# Minibinder designs against a Chitinophaga DUF4274 domain-containing protein

Target, a DUF4274 domain-containing protein from Chitinophaga: MALPYLVYKKAIKDDFKQLPFEKLLFLGVWCCEYMDNKYGSYLNELGHEKEHKILTDAVLFLWSVIDNPSIIEDAVIKKQLKVLRNIDIDGLDFAKPKDCGILKIMEGIENTLTYIQKKDIEDIFACTYYPLDVLNAVMNSKLDPYTTPMKSGIDDPFFKEELDAQKKLVEYLQSNEKLTSADKHIFRD

Starting binder, 63 residues: KPKYVEVSKLPNGYQVAVFAYKDGKEIPRQIKRVDEESLKLLIEEYKARGYEVVINDKPLKKQ

Folding the sequences together gives this model.
């Protein structure tokens, strides 16, 4: 049986394709907000408070774009990407769940910024994987990859909370309701 | 250099290591361990995101 979030994402891809730019952007920033809140403080534990502030400020910039898209300018987006891409944190290991979390914050912000430039829906689709990728890293950290059979189920409670939150948001975004930075935690605890 | 995924065989499945490049350096982005059905779905998704797929013929080494 495949990983449940892979099956889920394949099933909703057509729904994603029908969402307009501002709703897909909200979905990407919503994922970045969650990941920064959940995993960003680990940067402080590593002595990288400056880098954590850079990530949080990038998420705040993205919310300002959600609230006022008229601030989008190519030079501003390029500057945000340059600052993000200059972050240099050596020794992170994607197999370690907290390190994976940090790297996925950076990937999510980068993908969301590039989505603003290129409007490639695959960048936002990737952002929706990232919370699930960290959960997969947690699961894998508890397994011996040489002896433990891979198992997954659609009803696995380990992924269900995130899958349900994403399903609720995608369904809500198909409505005519406008979402703003005031809604940054919608469907998340 | 293009971003890529490296697929390696494990006794009970597959490892997919995800890489991209920054300033000519490989930057590891993800390691996923999956069964064959999940491997097929991951390859589809990574190809759609512009990744190349590389099959590693050698046994996977511990990290």
């Amino acid at each position: 049986m495949a990983l449940p979030y892979l099956v889920y994402k394949k099933a909703i891809k057509d729904d994603f394709k029908q969402l307009p730019f501002e709703k897909l952007l909200f979905l990407g920033v919503w994922c970045c907000e969650y990941m920064d809140n959940k995993y960003g403080s680990y940067l402080n534990e590593l002595g990288h408070e400056k880098e954590h502030k850079i990530l949080t400020d990038a998420v705040l910039f993205l919310w300002s774009v959600i609230d006022n898209p008229s601030i989008i300018e190519d030079a501003v987006i390029k500057k945000q990407l340059k600052v993000l891409r200059n972050i240099d944190i050596d020794g992170l290991d994607f197999a370690k769940p907290k390190d994976c979390g940090i790297l996925k914050i950076m990937e999510g912000i980068e993908n969301t910024l590039t989505y603003i430039q290129k409007k490639d829906i695959e960048d936002i689709f990737a952002c929706t994987y990232y919370p699930l990728d960290v959960l997969n890293a947690v699961m894998n950290s508890k397994l011996d990859p040489y002896t433990t059979p891979m198992k997954s189920g659609i009803d696995d409670p380990f992924f269900k909370e995130e899958l349900d939150a994403q399903k609720k948001l995608v369904e809500y975004l198909q409505s005519n309701e406008k979402l703003t930075s005031a809604d940054k935690h919608i469907f998340r605890d | 250099k293009p971003k890529y995924v490296e697929v390696s065989k494990l006794p009970n499945g597959y490892q997919v290591a995800v890489f991209a490049y920054k300033d000519g350096k490989e930057i590891p982005r993800q390691i996923k361990r999956v069964d064959e059905e999940s491997l097929k779905l991951l390859i589809e998704e990574y190809k759609a995101r512009g990744y190349e797929v590389v099959i590693n013929d050698k046994p996977l080494k511990k990290q």

Every structure and binding outcome described here came from computation, and none was measured in an experiment.

## Design 1: Gln30Tyr

Binder Gln30, in strand 3, was replaced with tyrosine, and predicted binding was reduced. Neither the starting design nor this variant had a reliable placement on the target, so no contact could account for the difference. The starting design served on as the current lead.

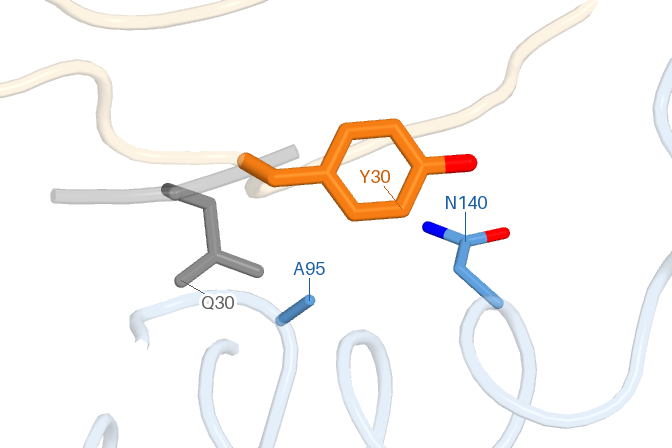
Gln30Tyr near target Ala95 and Asn140, with the old binder laid onto the new pose and the old side chain in gray, the new one in orange and target residues in blue. Each close-up shows one of several predicted models, with close polar atoms joined by dashes; a bond that most other predictions lack is treated as absent in the text.

## Design 2: Lys62Glu

Lys62Glu reversed a charge in the loop at the binder's C-terminus, and the design scored below the current lead in predicted binding. Its position on the target remained uncertain, leaving no basis for blaming a particular charge pair. Lys62 was kept.

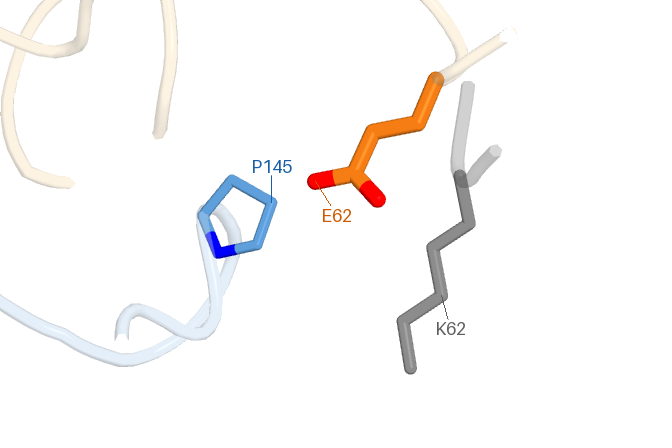
Lys62Glu near target Pro145, with the old binder superposed on the new pose.

## Design 3: Leu42Phe

In the binder's helix, Leu42Phe exchanged a branched aliphatic side chain for a larger aromatic one. Predicted affinity was lower. With no dependable complex for either version, the cause was unclear, and the replacement was dropped.

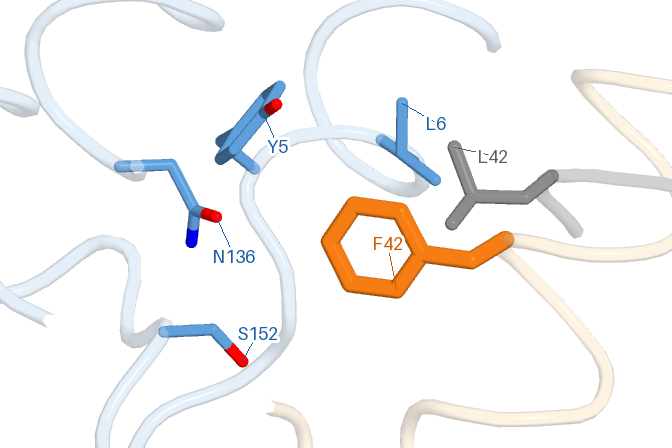
Leu42Phe with target Tyr5, Leu6, Asn136 and Ser152.

## Design 4: Pro28Lys

Replacing binder loop residue Pro28 with lysine left predicted binding essentially unchanged. Lysine adds a positive charge and allows more backbone freedom than proline, but the binder still had no well-defined site on the target. The current lead stayed the same.

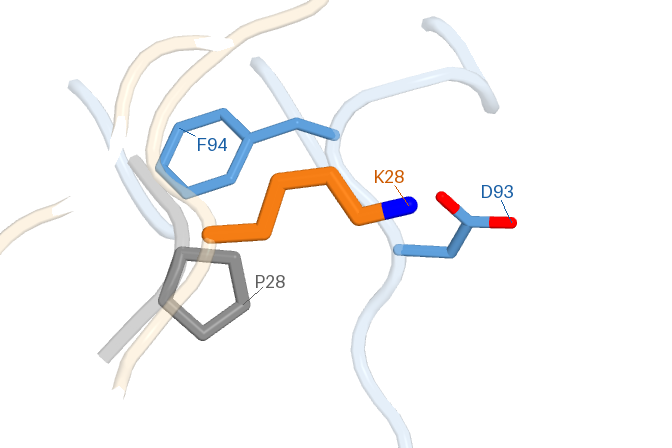
Pro28Lys beside target Asp93 and Phe94.

## Design 5: Gln30Arg

Gln30Arg put a long, positively charged side chain on binder strand 3 and was predicted to diminish binding. The modelled complex was again too uncertain to offer an explanation. Gln30 was retained.

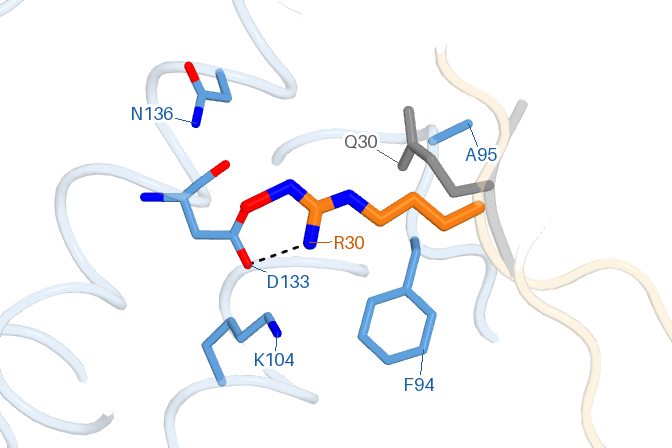
Gln30Arg among target Phe94, Ala95, Lys104, Asp133 and Asn136, with the old binder laid onto the new pose.

## Design 6: Arg33His

Further along binder strand 3, Arg33 was replaced with histidine, and predicted binding was greatly improved. The binder now settled into a well-defined position, with His33 resting against target Pro145 and Met150.

Both of these loop residues offer nonpolar surface. A compact, mostly neutral imidazole ring plausibly suited them better than a long, charged arginine, although the uncertain earlier complex prevented a direct comparison of contacts. This design became the current lead.

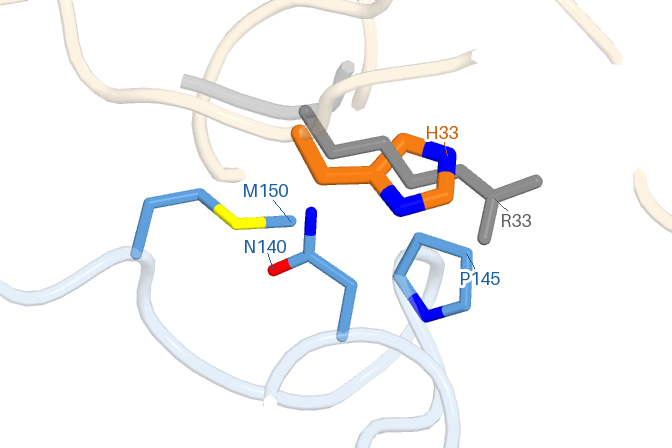
Arg33His with target Asn140, Pro145 and Met150.

## Design 7: Gln30Tyr

Gln30Tyr was tried in the binder that now carried His33, and it scored far below the current lead in predicted binding. Gln30 had hydrogen-bonded to target Lys104 and to the backbone of target Asp133, while also lying against Asp133. With tyrosine, the binder could no longer be placed reliably.

A glutamine amide can both donate and accept hydrogen bonds at the end of a slim, flexible chain. A rigid phenol ring probably could not reproduce that geometry. The replacement was discarded.

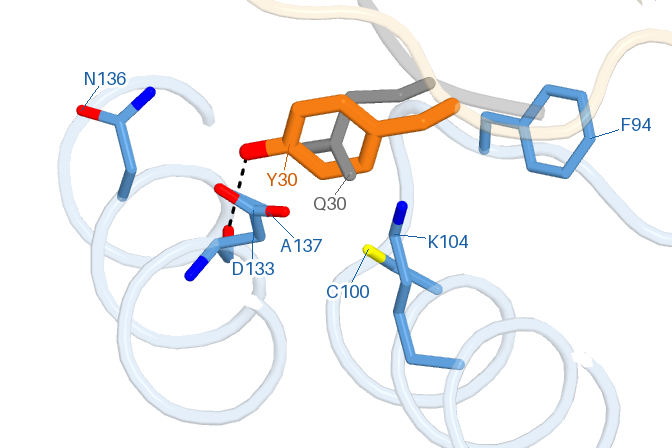
Gln30Tyr amid target Phe94, Cys100, Lys104, Asp133, Asn136 and Ala137.

## Design 8: Ile27Pro

Ile27Pro, in the binder loop preceding strand 3, was predicted to boost binding. Neither isoleucine nor proline made a consistent contact with the target, but the interface shifted around them. Binder Arg29 gained packing against target Phe94 and Leu103, and binder Val34 against target Leu3. Binder Pro28, Glu37 and Ser38 lost their packing against target Phe94, Ala2 and Leu3, respectively.

Proline restricts the backbone, so the new Pro27-Pro28 pair may have held the loop in a shape that presented strand 3 more favorably. The design, carrying Pro27 and His33, took over as the current lead.

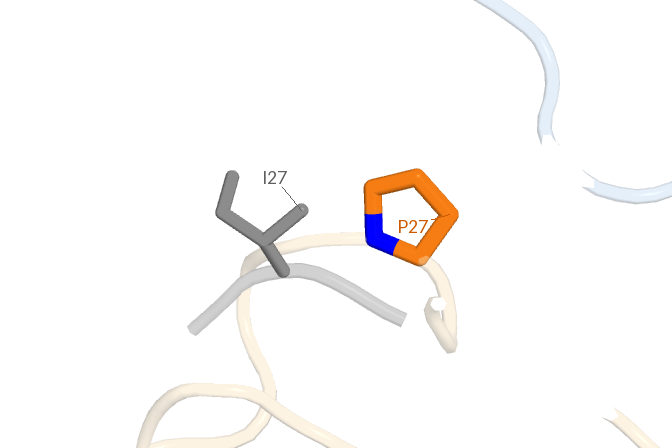
Ile27Pro, with the old binder laid onto the new pose and no target residue near enough to draw.

## Design 9: Gln30Tyr

Gln30Tyr was next combined with Pro27 and His33, and predicted affinity was much lower. In the current lead, binder Gln30 still packed against target Asp133 and hydrogen-bonded to its backbone and to target Lys104. Tyrosine again left the complex poorly defined, so the altered loop had apparently made this site no more tolerant of a ring. Gln30 stayed.

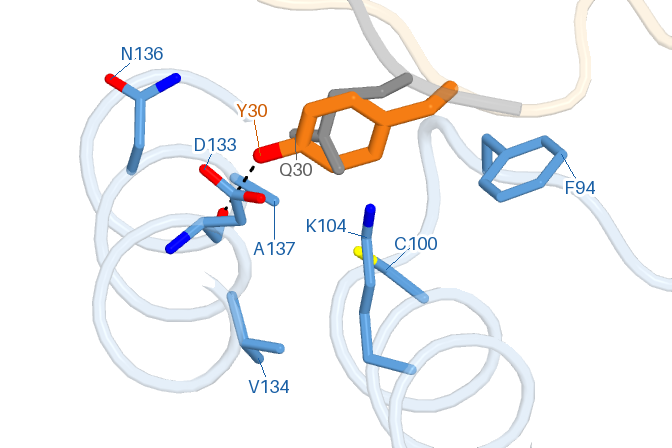
Gln30Tyr surrounded by target Phe94, Cys100, Lys104, Asp133, Val134, Asn136 and Ala137.

## Design 10: Leu60Phe

With phenylalanine in place of Leu60 in the binder's C-terminal loop, predicted binding was sharply reduced. Leu60 had only grazed target Tyr146, whereas Phe60 packed against target Phe94. Binder Pro27 also reached Phe94, and binder Glu37 gained packing on target Ala2 and a hydrogen bond to the backbone of target Met1.

However, the backbone hydrogen bond from binder Lys61 to Tyr146 disappeared, as did the packing of binder Lys62 on that ring. The new aromatic partner seems to have drawn the tail away from a more valuable attachment. Leu60 was kept.

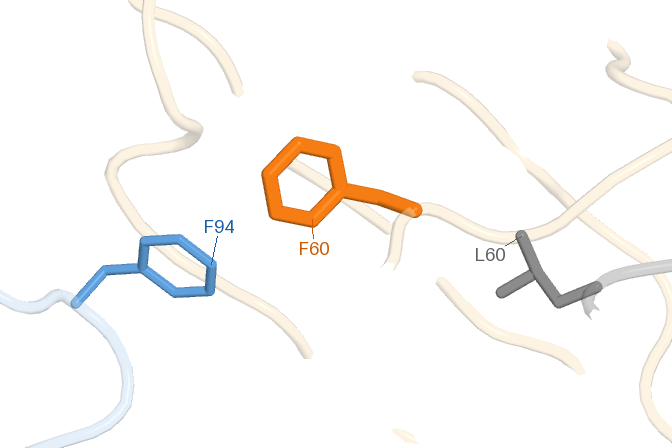
Leu60Phe beside target Phe94, with the old binder superposed on the new pose.

## Design 11: Gln30Ala

Gln30Ala trimmed this strand 3 side chain to a methyl group and was predicted to diminish binding greatly. Alanine cannot make glutamine's side-chain hydrogen bonds to target Lys104 and the Asp133 backbone, and the binder lost its defined placement.

Since a small residue fared as poorly as a large one, bulk alone was unlikely to explain the results at this position. The reach and polarity of the amide appeared to matter, and the current lead kept it.

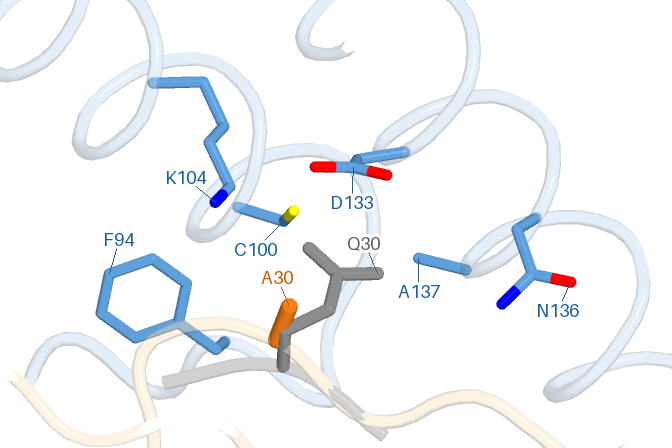
Gln30Ala with target Phe94, Cys100, Lys104, Asp133, Asn136 and Ala137.

## Design 12: Ile31Leu

The conservative replacement Ile31Leu, also in binder strand 3, gave lower predicted affinity. The backbone of Ile31 had hydrogen-bonded to target Asn136 and Asn140, but Leu31 kept only the bond to Asn140.

Isoleucine branches at its beta carbon and favors an extended strand more than leucine does. It may therefore have kept the backbone aligned with the asparagines, even though its side chain made none of these bonds. The replacement was not adopted.

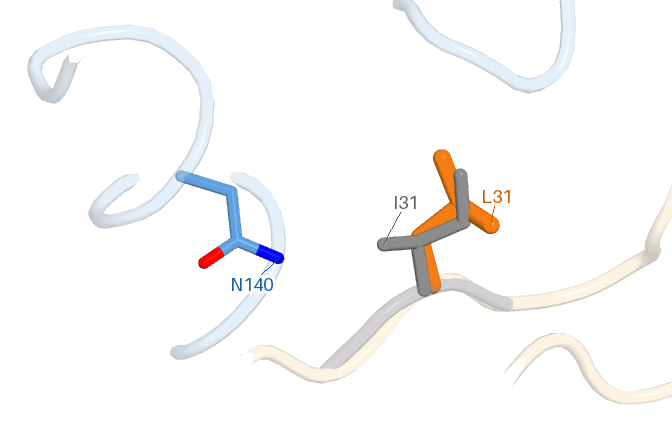
Ile31Leu next to target Asn140.

## Design 13: Ala48Lys

Ala48Lys, near the end of the binder's helix, scored well below the current lead in predicted binding, by a large margin. Ala48 had made glancing contact with target Lys13 and Glu122, while Lys48 found no lasting partner. Elsewhere on the helix, binder Leu41 lost its packing against target Lys10, and binder Glu45 against target Phe125.

The extra length, or a positive charge near Lys13, may have eased the helix away from the target. Ala48 was retained.

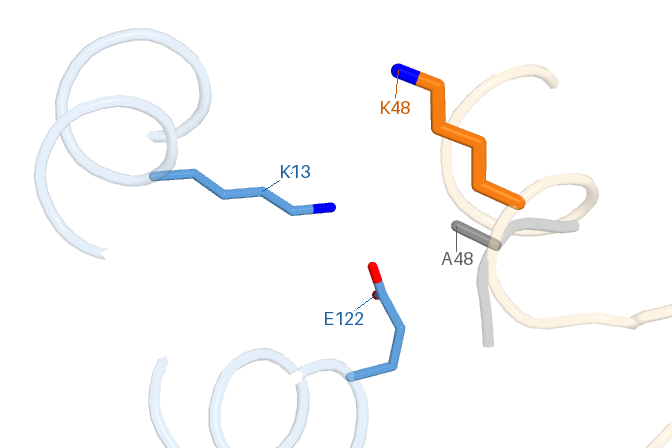
Ala48Lys near target Lys13 and Glu122.

## Design 14: Glu45Lys

Reversing the charge of binder helix residue Glu45 with lysine greatly reduced predicted binding. Glu45 had formed a salt bridge with target Lys13 and packed against target Phe125 and Tyr129, despite lying near the like charge of target Glu122. The lysine variant had no trustworthy placement.

Lysine could in principle have relieved the repulsion from Glu122, but it would also have set a positive charge against Lys13. The salt bridge appeared to be the more important interaction, and Glu45 stayed.

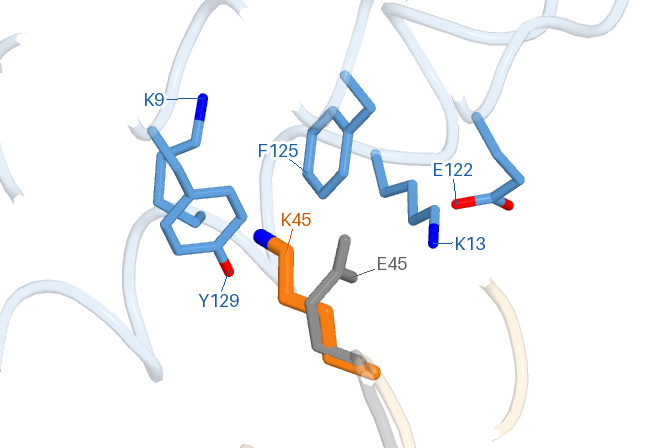
Glu45Lys near target Lys9, Lys13, Glu122, Phe125 and Tyr129, with the variant laid onto the earlier design's pose.

## Design 15: Ser38Ile

Ser38Ile placed a branched hydrophobe early in the binder's helix, and predicted affinity was far lower. Ser38 had only skimmed target Ala2, Leu3 and Leu6. Ile38 packed against target Pro4, Leu6 and Ser152, but binder Val34 lost contact with target Leu3, and binder Leu41 with target Lys10.

The larger side chain may have acted as a wedge, gaining its own contacts while displacing those on either side. The current lead was unchanged.

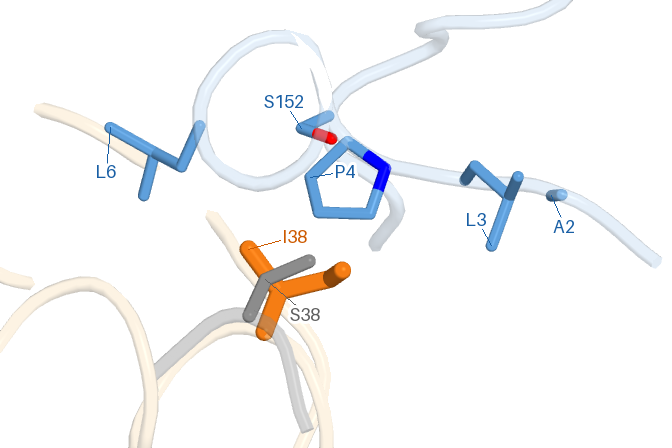
Ser38Ile among target Ala2, Leu3, Pro4, Leu6 and Ser152.

## Design 16: Glu26Pro

Glu26Pro added a third consecutive proline to the binder loop before strand 3. Predicted binding was reduced. Neither residue at position 26 touched the target consistently, and the only contact change was new packing of binder Pro27 against target Phe94. The contacts did not explain the decline, and Glu26 was kept.

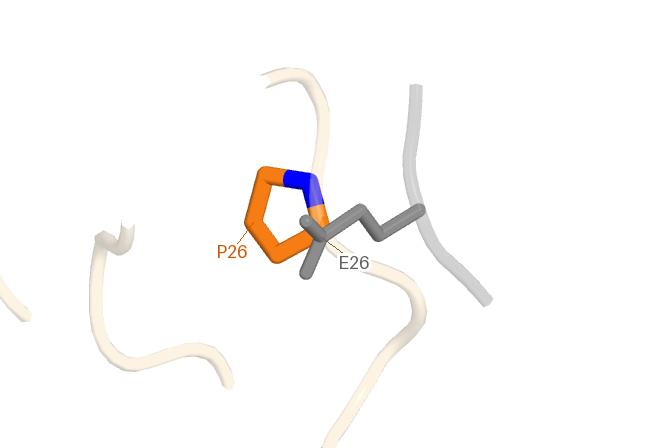
Glu26Pro, with no target residue close enough to be shown.

## Design 17: Lys32Tyr

When tyrosine replaced Lys32 in binder strand 3, predicted binding was improved. Lys32 had packed against target Leu3 and formed a salt bridge with target Asp133. Tyr32 preserved the Leu3 contact, exchanged the salt bridge for a hydrogen bond, and also packed against Asp133.

Tyrosine likely suited this mixed site because its ring offers a broad surface to the leucine while its hydroxyl can satisfy the carboxylate. The design became the current lead, with Tyr32 joining Pro27 and His33.

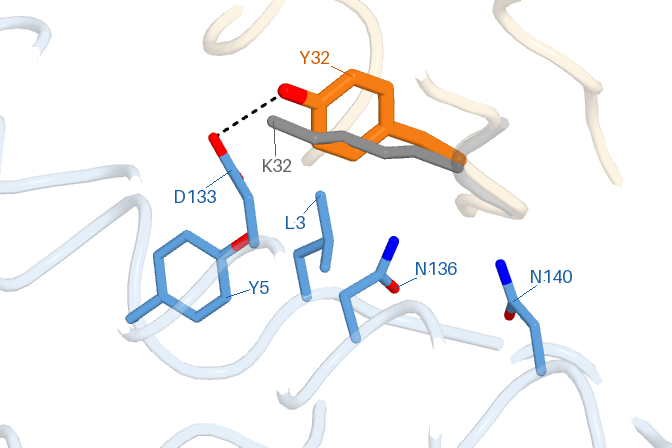
Lys32Tyr with target Leu3, Tyr5, Asp133, Asn136 and Asn140.

## Design 18: Pro27Leu

Pro27Leu returned an aliphatic side chain to the binder loop and was predicted to diminish binding. Pro27 had brushed target Leu92, whereas Leu27 made no persistent contact. Binder Arg29 also lost its packing against target Leu103, and binder Tyr32 against target Leu3.

Both leucine and isoleucine had now scored below proline here, consistent with a role for backbone shape in positioning strand 3. Pro27 was retained.

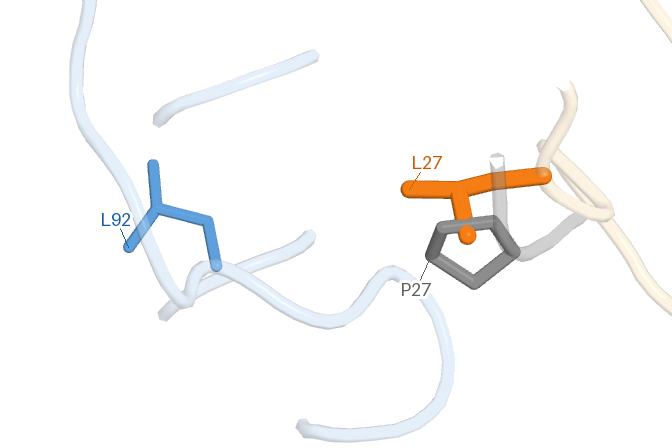
Pro27Leu near target Leu92.

## The final design

The best design overall was design 17, carrying Ile27Pro, Lys32Tyr and Arg33His. Its predicted binding was far better than that of the starting binder, and its modelled interface was well defined.

Final binder: KPKYVEVSKLPNGYQVAVFAYKDGKEPPRQIYHVDEESLKLLIEEYKARGYEVVINDKPLKKQ

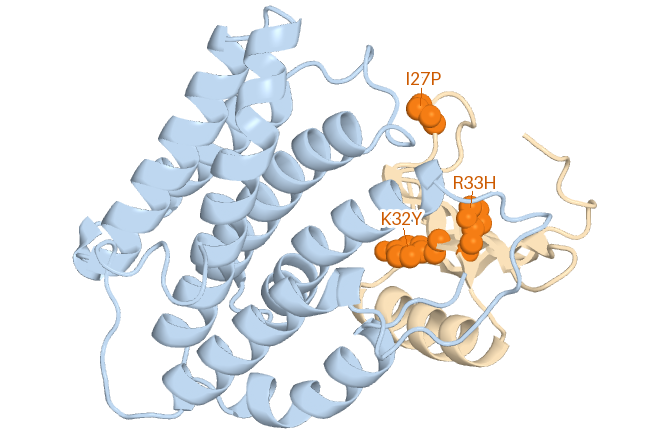
The whole final complex, with the target in pale blue, the binder in pale orange and the side chains that differ from the start as orange spheres.

## What the predictions favor for this target

The predictions favored an interface centered on binder strand 3. Arg29 packed against target Phe94 and Leu103 and paired with target Glu107. Position 30 called for glutamine, whose amide linked target Lys104 and the Asp133 backbone. Beta-branched Ile31 supported backbone bonds to target Asn136 and Asn140. Position 32 preferred tyrosine's ring and hydroxyl between target Leu3 and Asp133, with Val34 also covering Leu3. Position 33 preferred compact histidine, which lay against target Pro145 and Met150 and, in the final model, hydrogen-bonded to Asn140. Proline at 27 appeared to support this strand indirectly.

On the binder's helix, Leu41 packed against target Leu6, Val7 and Lys10, Leu42 against Leu6, and Arg49 against Ala126. Acidic Glu44 and Glu45 paired with target Lys10 and Lys13, and the small residues at 38 and 48 seemed to let the helix sit close. Target Tyr146 was held by binder Leu10, Pro11, Lys62 and the Lys61 backbone, with Lys62 also forming a salt bridge to target Asp144.

The predictions argued against tyrosine or alanine at 30, leucine at 27 or 31, proline at 26, lysine at 45 or 48, and larger hydrophobes at 38 or 60. At those last two positions, new packing came with the loss of established contacts and much weaker predicted binding.